Side-chain replacements in a minibinder against a bacterial PIN domain protein

The starting design is a 70-residue helical minibinder that sits against a largely helical patch of a bacterial PIN domain-containing protein. All structures and outcomes described here are model predictions, and none has been checked by experiment.

Target sequence: MALKLLVDTNIIIYHANGDQTLSNYLDKNHIHVSVFSEMELLSYSKITVQEEILLKEYLNAVTIIGFTDQLKNRAIELRRKFNLKLLDAIIAATSLEYGYTFFTADEDFRKIDNFDFVLYKR

Starting binder sequence: EDKKFLRKLFEIVEGMDEEELFETQEELYEEFKEEVDSSEKEFNRILRWLFFFKNNPKAKERLLKKLESQ

A model of the two together, with the target as the first chain:
């Protein structure tokens, strides 16, 4: 049974840099990406035309999670309670509201009590 | 022109498993480095994106349509 994954920008970049451990998760599971992570990836100023074509098609193959009032309210709550950066609060809210398995390289998510996520270090 | 290059490279990658890609990526860069205006690291990312598409049939179909459309 495939897992429902939420991945952040850094995990996508690590996979693209040849991290074979991530291939087992990203190649065979349902990948979800916050619209804010999509914006971050596509706004990178040094992306080549060739890589941009492939990145856009990668993003077309994953599920992009938009911003809703429910995510907004949850993110406000998490940001206040755990003193999170705004984007981190939105990502954590997305994982919790939809029950995704969240992969990240950012240790700051440990601030959130009772939040199970996969901390990936290379 | 970029689409034609990506299609050619995809046909090469499609015949490889992950171990073959890892073992061959440096040689591929040396073969194609004049067609890419990017670093070896950026070229290797392109190979990894193509490998993802090879292993994901719906994404592969969409990519091939994009690369054949001008």
């Amino acid at each position: 049974m495939a897992l429902k994954l939420l991945v952040d920008t850094n995990i996508i970049i690590y996979h693209a840099n040849g991290d074979q451990t991530l291939s087992n998760y990203l190649d065979k599971n349902h990948i979800h990406v916050s619209v804010f992570s999509e914006m971050e990836l596509l706004s990178y100023s040094k992306i080549t035309v060739q890589e941009e074509i492939l990145l856009k098609e990668y993003l077309n193959a994953v599920t992009i999670i938009g911003f809703t009032d429910q995510l907004k309210n949850r993110a406000i709550e998490l940001r206040r309670k755990f003193n999170l950066k705004l984007l981190d609060a939105i990502i954590a809210a997305t994982s919790l509201e939809y029950g995704y398995t969240f992969f990240t390289a950012d240790e700051d998510f440990r601030k959130i009590d009772n939040f199970d996520f996969v901390l990936y270090k290379r | 022109e970029d689409k034609k290059f990506l299609r050619k490279l995809f046909e090469i990658v499609e015949g490889m498993d992950e171990e073959e890609l890892f073992e061959t990526q440096e040689e591929l860069y040396e073969e194609f480095k004049e067609e890419v205006d990017s670093s070896e690291k950026e070229f290797n990312r392109i190979l990894r994106w193509l490998f993802f598409f090879k292993n994901n049939p719906k994404a592969k179909e969409r990519l091939l349509k994009k690369l054949e459309s001008q």

The binder's third helix supplies much of the contact, laying W49, L50, F52 and F53 over a surface that includes the target's H15, A16, L54, L55 and Y58. On the same helix, R45 forms a salt bridge with target E51. To one side, binder D2, F5 and L6 from the first helix join I46 around target Q50. To the other, L63 and K66 from the fourth helix meet target E57.

Each trial modifies the reference, meaning the best design so far, and is judged against it. Replacement positions always refer to the binder.

Trial 1 replaces F with A at position 52, removing a third-helix ring that rests against target H15 and Y58. Predicted binding is reduced, and the starting design remains the reference. The model finds no reliable placement for the variant. A methyl group probably cannot fill the space beside those two target rings.

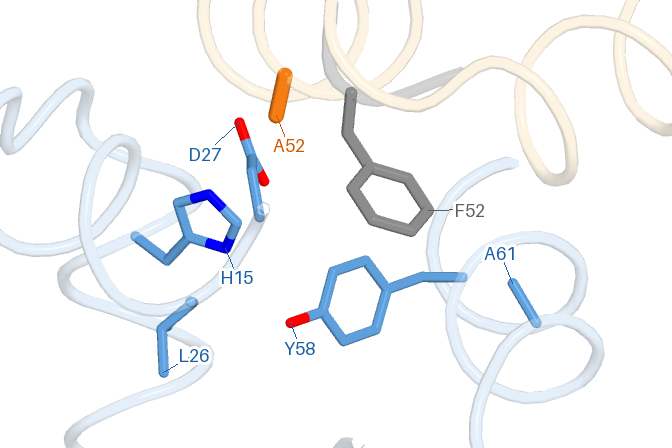
F to A at position 52 with target H15, Y58 and nearby residues; in close-ups the old side chain is gray, the new one orange and the target blue. The close-ups each come from a single predicted structure, whose polar contacts are dashed; the text counts only contacts that most of the models share.

Trial 2 combines V to S at position 36, I to V at position 46 and R to E at position 62. Loop residue V36 grazes target Q50, I46 packs against it, and R62 on the fourth helix brushes target E57 and N60. The predicted effect is strongly negative, and the binding mode becomes uncertain. Thinner packing around Q50 and a new negative charge near E57 are both plausible causes, but the trial cannot separate them.

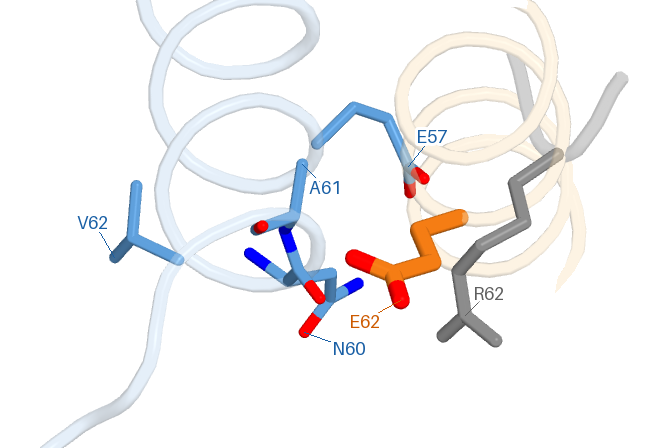
R to E at position 62 near target E57, N60, A61 and V62, with the variant overlaid on the earlier pose.

Trial 3 replaces R with H at position 45, where the arginine lies against target N17 and pairs with target E51. The variant is inferior by the score and has no dependable pose. Histidine is shorter and mostly uncharged at neutral pH, so it is likely a poor partner for the glutamate.

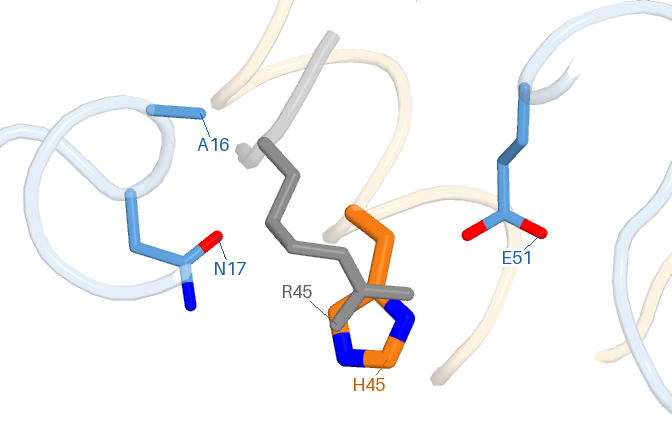
R to H at position 45, beside target A16, N17 and E51.

Trial 4 tries R to Q at position 45, giving up the same arginine next to target N17 and E51. Predicted binding is greatly reduced, again without a clear docking arrangement. Glutamine can donate hydrogen bonds but carries no charge. Together with the histidine result, this suggests that polarity alone does not stand in for the salt bridge.

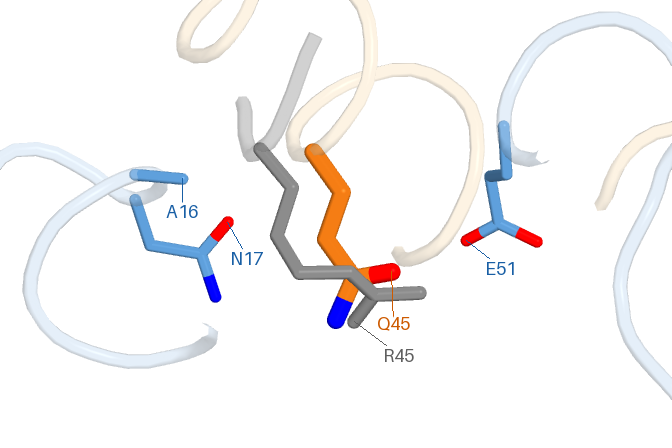
R to Q at position 45, with target A16, N17 and E51.

Trial 5 makes a single replacement, R to I at position 62, where the binder only skims target E57 and N60. The predicted effect is negative, and the complex cannot be placed with confidence. Such light contacts do not readily explain the loss, though the arginine's positive charge may help near E57 even without close pairing.

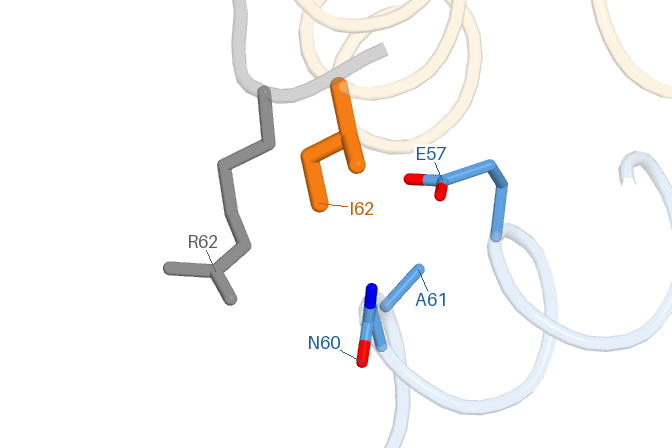
R to I at position 62, near target E57, N60 and A61.

Trial 6 replaces S with L at position 38, in the loop before the third helix, where serine makes only glancing contact with target T48. Predicted binding is improved, and this variant becomes the reference. L38 packs against both T48 and Q50 of the target, probably because its larger nonpolar side chain spans a gap that serine leaves open. Elsewhere, binder E42 gains contact with target T48 and binder F52 with target A16. Binder L6 loses touch with target L54, as does binder L63 with target E57.

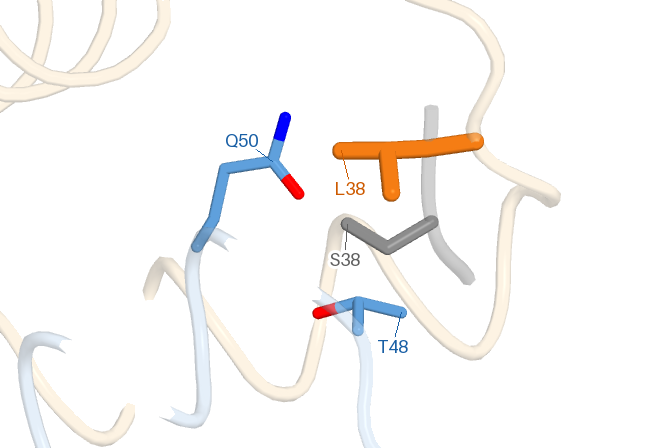
S to L at position 38, alongside target T48 and Q50.

Trial 7 replaces W with M at position 49. The tryptophan is central, touching target A16, E51, L54, L55 and Y58 and donating a hydrogen bond to E51. The variant is superior by the score, so methionine is carried forward. M49 keeps contact with target E51, L54 and L55 and adds N17, while giving up A16, Y58 and the hydrogen bond. A flexible nonpolar chain may settle into this spot more easily than a rigid double ring. The hydrogen bond appears dispensable.

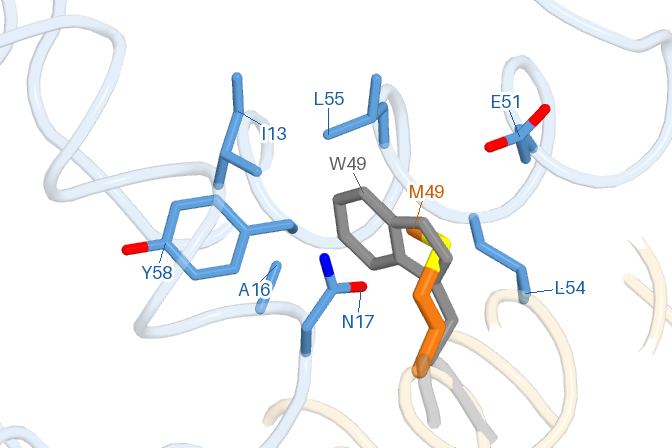
W to M at position 49, among target residues including A16, N17, E51, L54, L55 and Y58.

Trial 8 replaces F with L at position 53, where the third-helix ring lies across target L54, E57 and Y58. Predicted binding is sharply reduced, and no trustworthy pose emerges. Leucine is also hydrophobic, so the likely shortfall is in size and shape: it lacks a broad, flat face to cover these residues together.

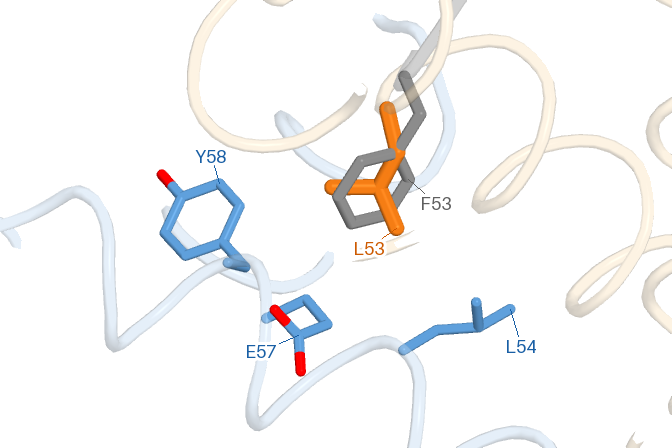
F to L at position 53, facing target L54, E57 and Y58.

Trial 9 combines R to K at position 7, E to K at position 18 and Y to F at position 29. The first is on the first helix and the others on the second, and none has lasting contact with the target. The predicted effect is positive, and all three enter the reference. K18 makes a hydrogen bond to the backbone of target G18, while K7 and F29 stay out of the interface and binder M49 loses contact with target E51. The new bond could contribute, as could a less negative charge or altered packing within the binder, but no single replacement can be credited.

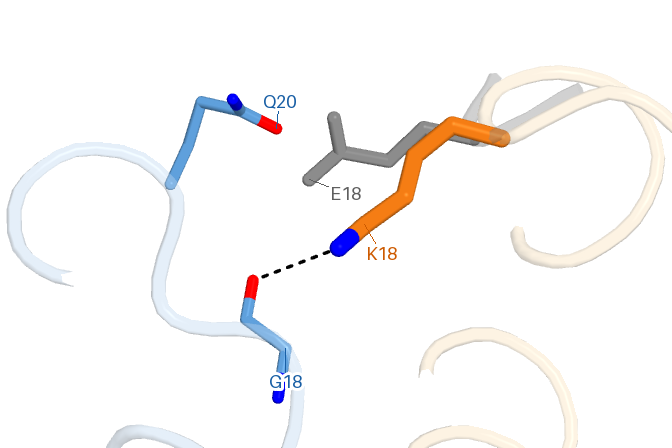
E to K at position 18, near target G18 and Q20.

Trial 10 replaces R with E at position 45, reversing the charge that pairs with target E51. The variant is far inferior by the score, and its position on the target is unresolved. Two carboxylates would be expected to repel each other here. Histidine, glutamine and glutamate all lack arginine's long, positively charged side chain, which is probably what this site needs.

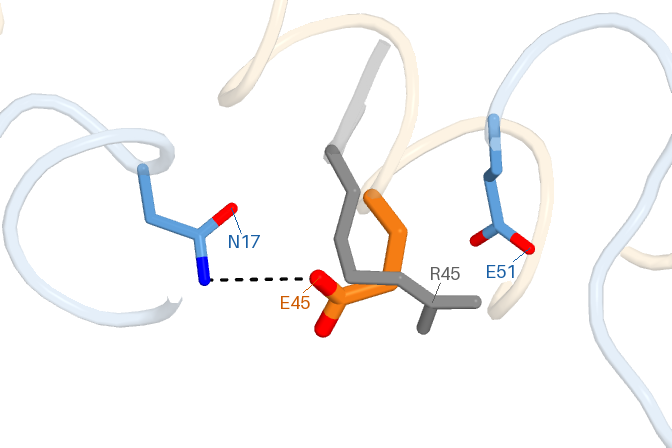
R to E at position 45, next to target N17 and E51.

Trial 11 replaces L with K at position 50, a third-helix residue in contact with target L54. The predicted effect is strongly negative, with no settled pose. Lysine would bring a charge into a leucine-to-leucine contact, where shedding its water is likely to be costly.

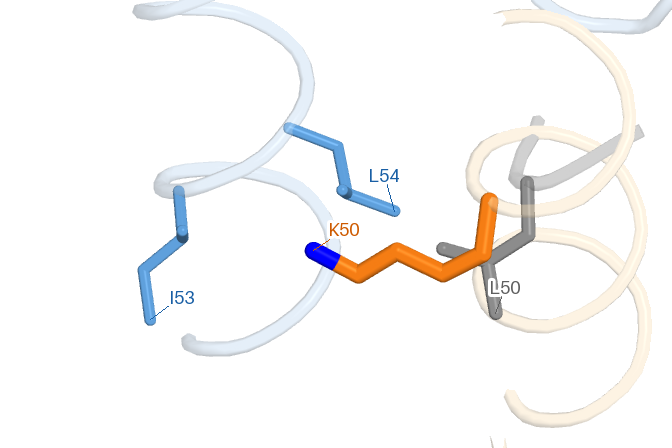
L to K at position 50 near target I53 and L54, with the variant superimposed on the earlier pose.

Trial 12 replaces F with E at position 22, a second-helix site with no persistent target contact. Predicted binding is essentially unchanged, and the reference keeps phenylalanine. E22 does not engage the target either, which probably explains why so large a chemical change matters so little.

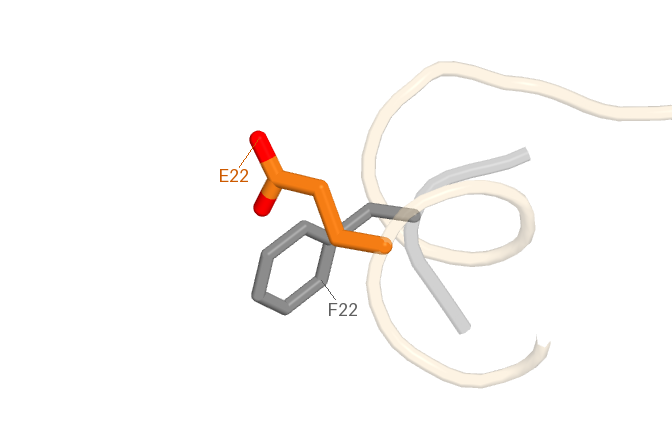
F to E at position 22, with no target residue close enough to draw.

Trial 13 combines L to F at position 38, L to F at position 50 and F to Q at position 53. The old side chains touch, respectively, target T48 and Q50, target L54, and target L54, E57 and Y58. Predicted binding is greatly reduced, and the model gives no convincing complex. Losing the ring at position 53 could be enough, given trial 8, but the two added rings may also crowd the interface. Their separate effects are unknown.

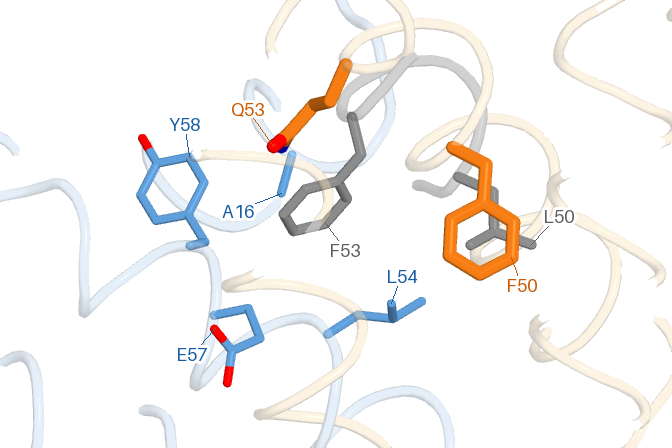
F to Q at position 53 and L to F at position 50 near target A16, L54, E57 and Y58, overlaid on the earlier pose.

Trial 14 brings together R to E at position 45, L to Q at position 50 and F to L at position 52. These residues supply the salt bridge to target E51, packing against target L54, and cover for target H15, A16 and Y58. By the score the variant is far inferior, and its pose is uncertain. The charge reversal was very damaging alone in trial 10, so this result says little about the other two replacements.

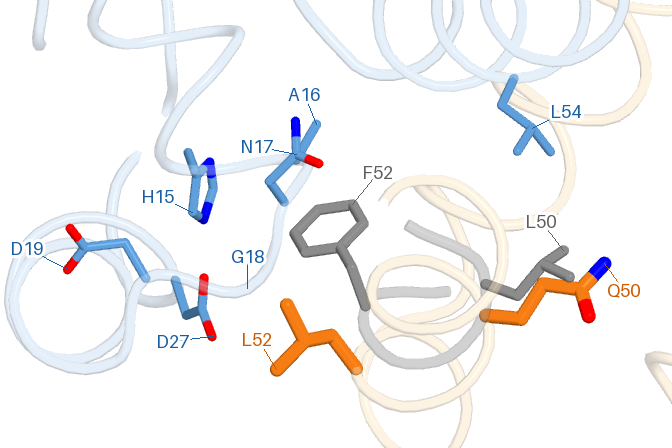
F to L at position 52 and L to Q at position 50 near target residues including H15, A16 and L54, superimposed on the earlier pose.

Trial 15 replaces E with R at position 42, early in the third helix, where the glutamate leans on target T48. The predicted effect is negative, so the glutamate stays. R42 retains the T48 contact, packs against target K46 and hydrogen-bonds to its backbone, and forms a salt bridge with target E51. These contacts look favorable and do not explain the outcome. One possibility is that R42 competes with binder R45 for E51.

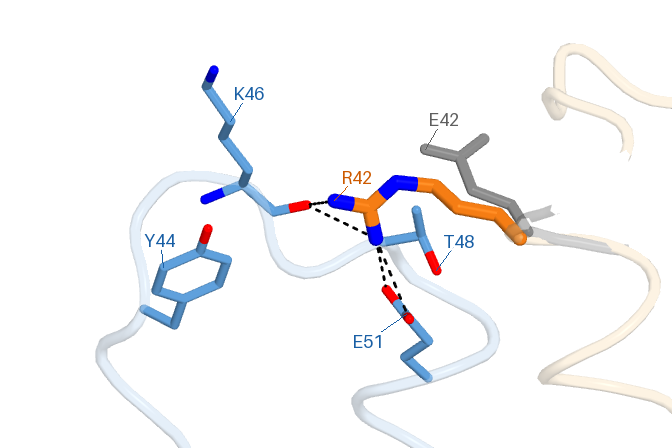
E to R at position 42, with target Y44, K46, T48 and E51.

Trial 16 replaces E with G at position 34, on the second helix and clear of the target. The predicted effect is about neutral, and the replacement is not kept. G34 makes no stable target contact either. Glycine tends to weaken helices, but any such cost is not apparent here.

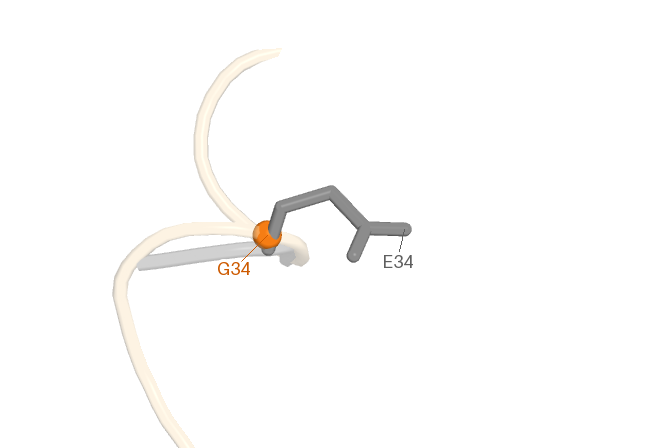
E to G at position 34, with no target residue near enough to show.

Trial 17 replaces A with L at position 59, where the fourth helix has no consistent contact with the target. Predicted binding is greatly improved, and the variant becomes the reference. L59 packs against target Y58, and binder R62 now forms a salt bridge with target E57. Leucine probably covers a part of the tyrosine ring that alanine cannot reach, and may thereby steady the fourth helix where R62 can pair.

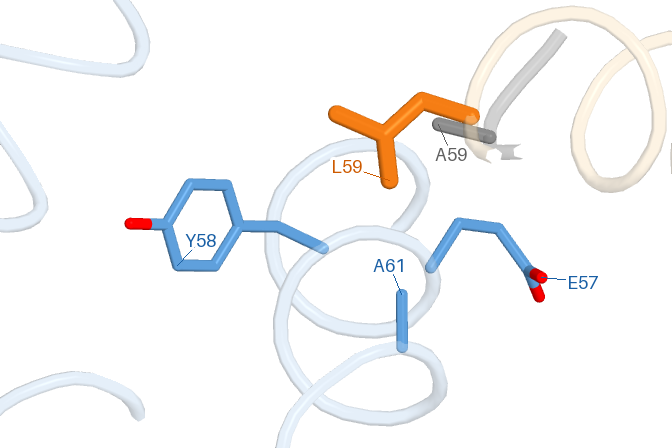
A to L at position 59, near target E57, Y58 and A61.

Trial 18 replaces R with Y at position 62. In the reference, this arginine pairs with target E57 and lies against target N60 and A61. The variant is inferior by the score. Y62 keeps the N60 and A61 contacts but loses the salt bridge, and binder R48 loses a hydrogen bond to target N17. As with isoleucine earlier, the result suggests that bulk cannot substitute for positive charge near E57.

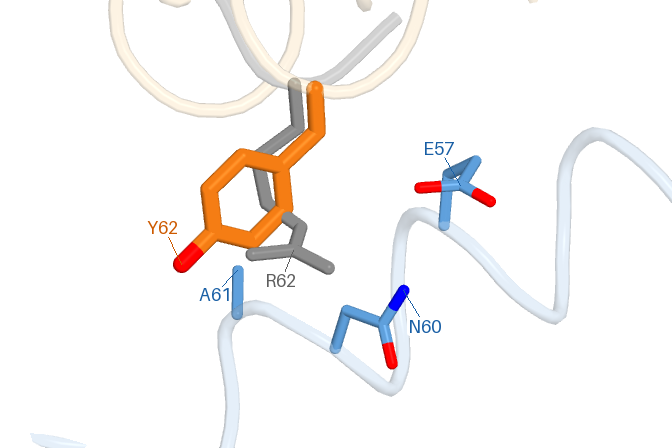
R to Y at position 62, beside target E57, N60 and A61.

Trial 19 replaces F with M at position 53, the ring spanning target L54, E57 and Y58. Predicted binding is reduced. Of those residues, M53 reaches only L54. Binder L6 regains contact with target L54, while binder M49 loses one with target A16. Like leucine, methionine seems unable to provide the ring's coverage.

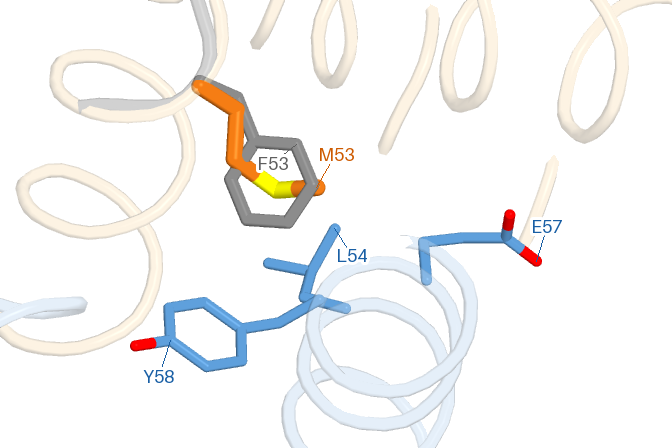
F to M at position 53, with target L54, E57 and Y58.

The best design overall is the one from trial 17. It carries K7, K18, F29, L38, M49 and L59, has a confidently modelled interface, and is far superior to the start by the score. The K18 hydrogen bond seen in trial 9 is not among its steady contacts.

Final binder sequence: EDKKFLKKLFEIVEGMDKEELFETQEELFEEFKEEVDLSEKEFNRILRMLFFFKNNPKLKERLLKKLESQ

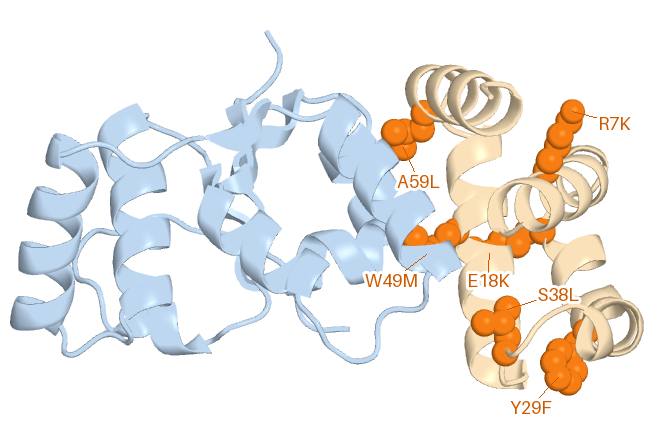
The final complex, with the target pale blue, the binder pale orange and side chains that differ from the start as orange spheres.

For this target, the predictions favor a nonpolar center over L54, L55 and Y58, with a positive charge on either side. In the binder, that center is flexible methionine at position 49, leucine at 50, aromatic rings at 52 and 53, and leucine at 59 to cover target Y58. The charges are arginines at positions 45 and 62, paired with target E51 and E57. Leucine at position 38 extends the packing to target T48 and Q50. Binder D2, F5, L6 and I46 also surround Q50, and R48 hydrogen-bonds to target N17, though none of these was varied alone.

The predictions argue against neutral or acidic residues at position 45, uncharged ones at 62, lysine at 50, alanine at 52 and non-aromatic side chains at 53. Arginine at position 42 is also disfavored despite its extra contacts. Positions 22 and 34 tolerate the replacements tried without benefit, whereas the clearest single gains in predicted binding come from fitting nonpolar side chains to the target, both at the center and where small residues sit at the rim.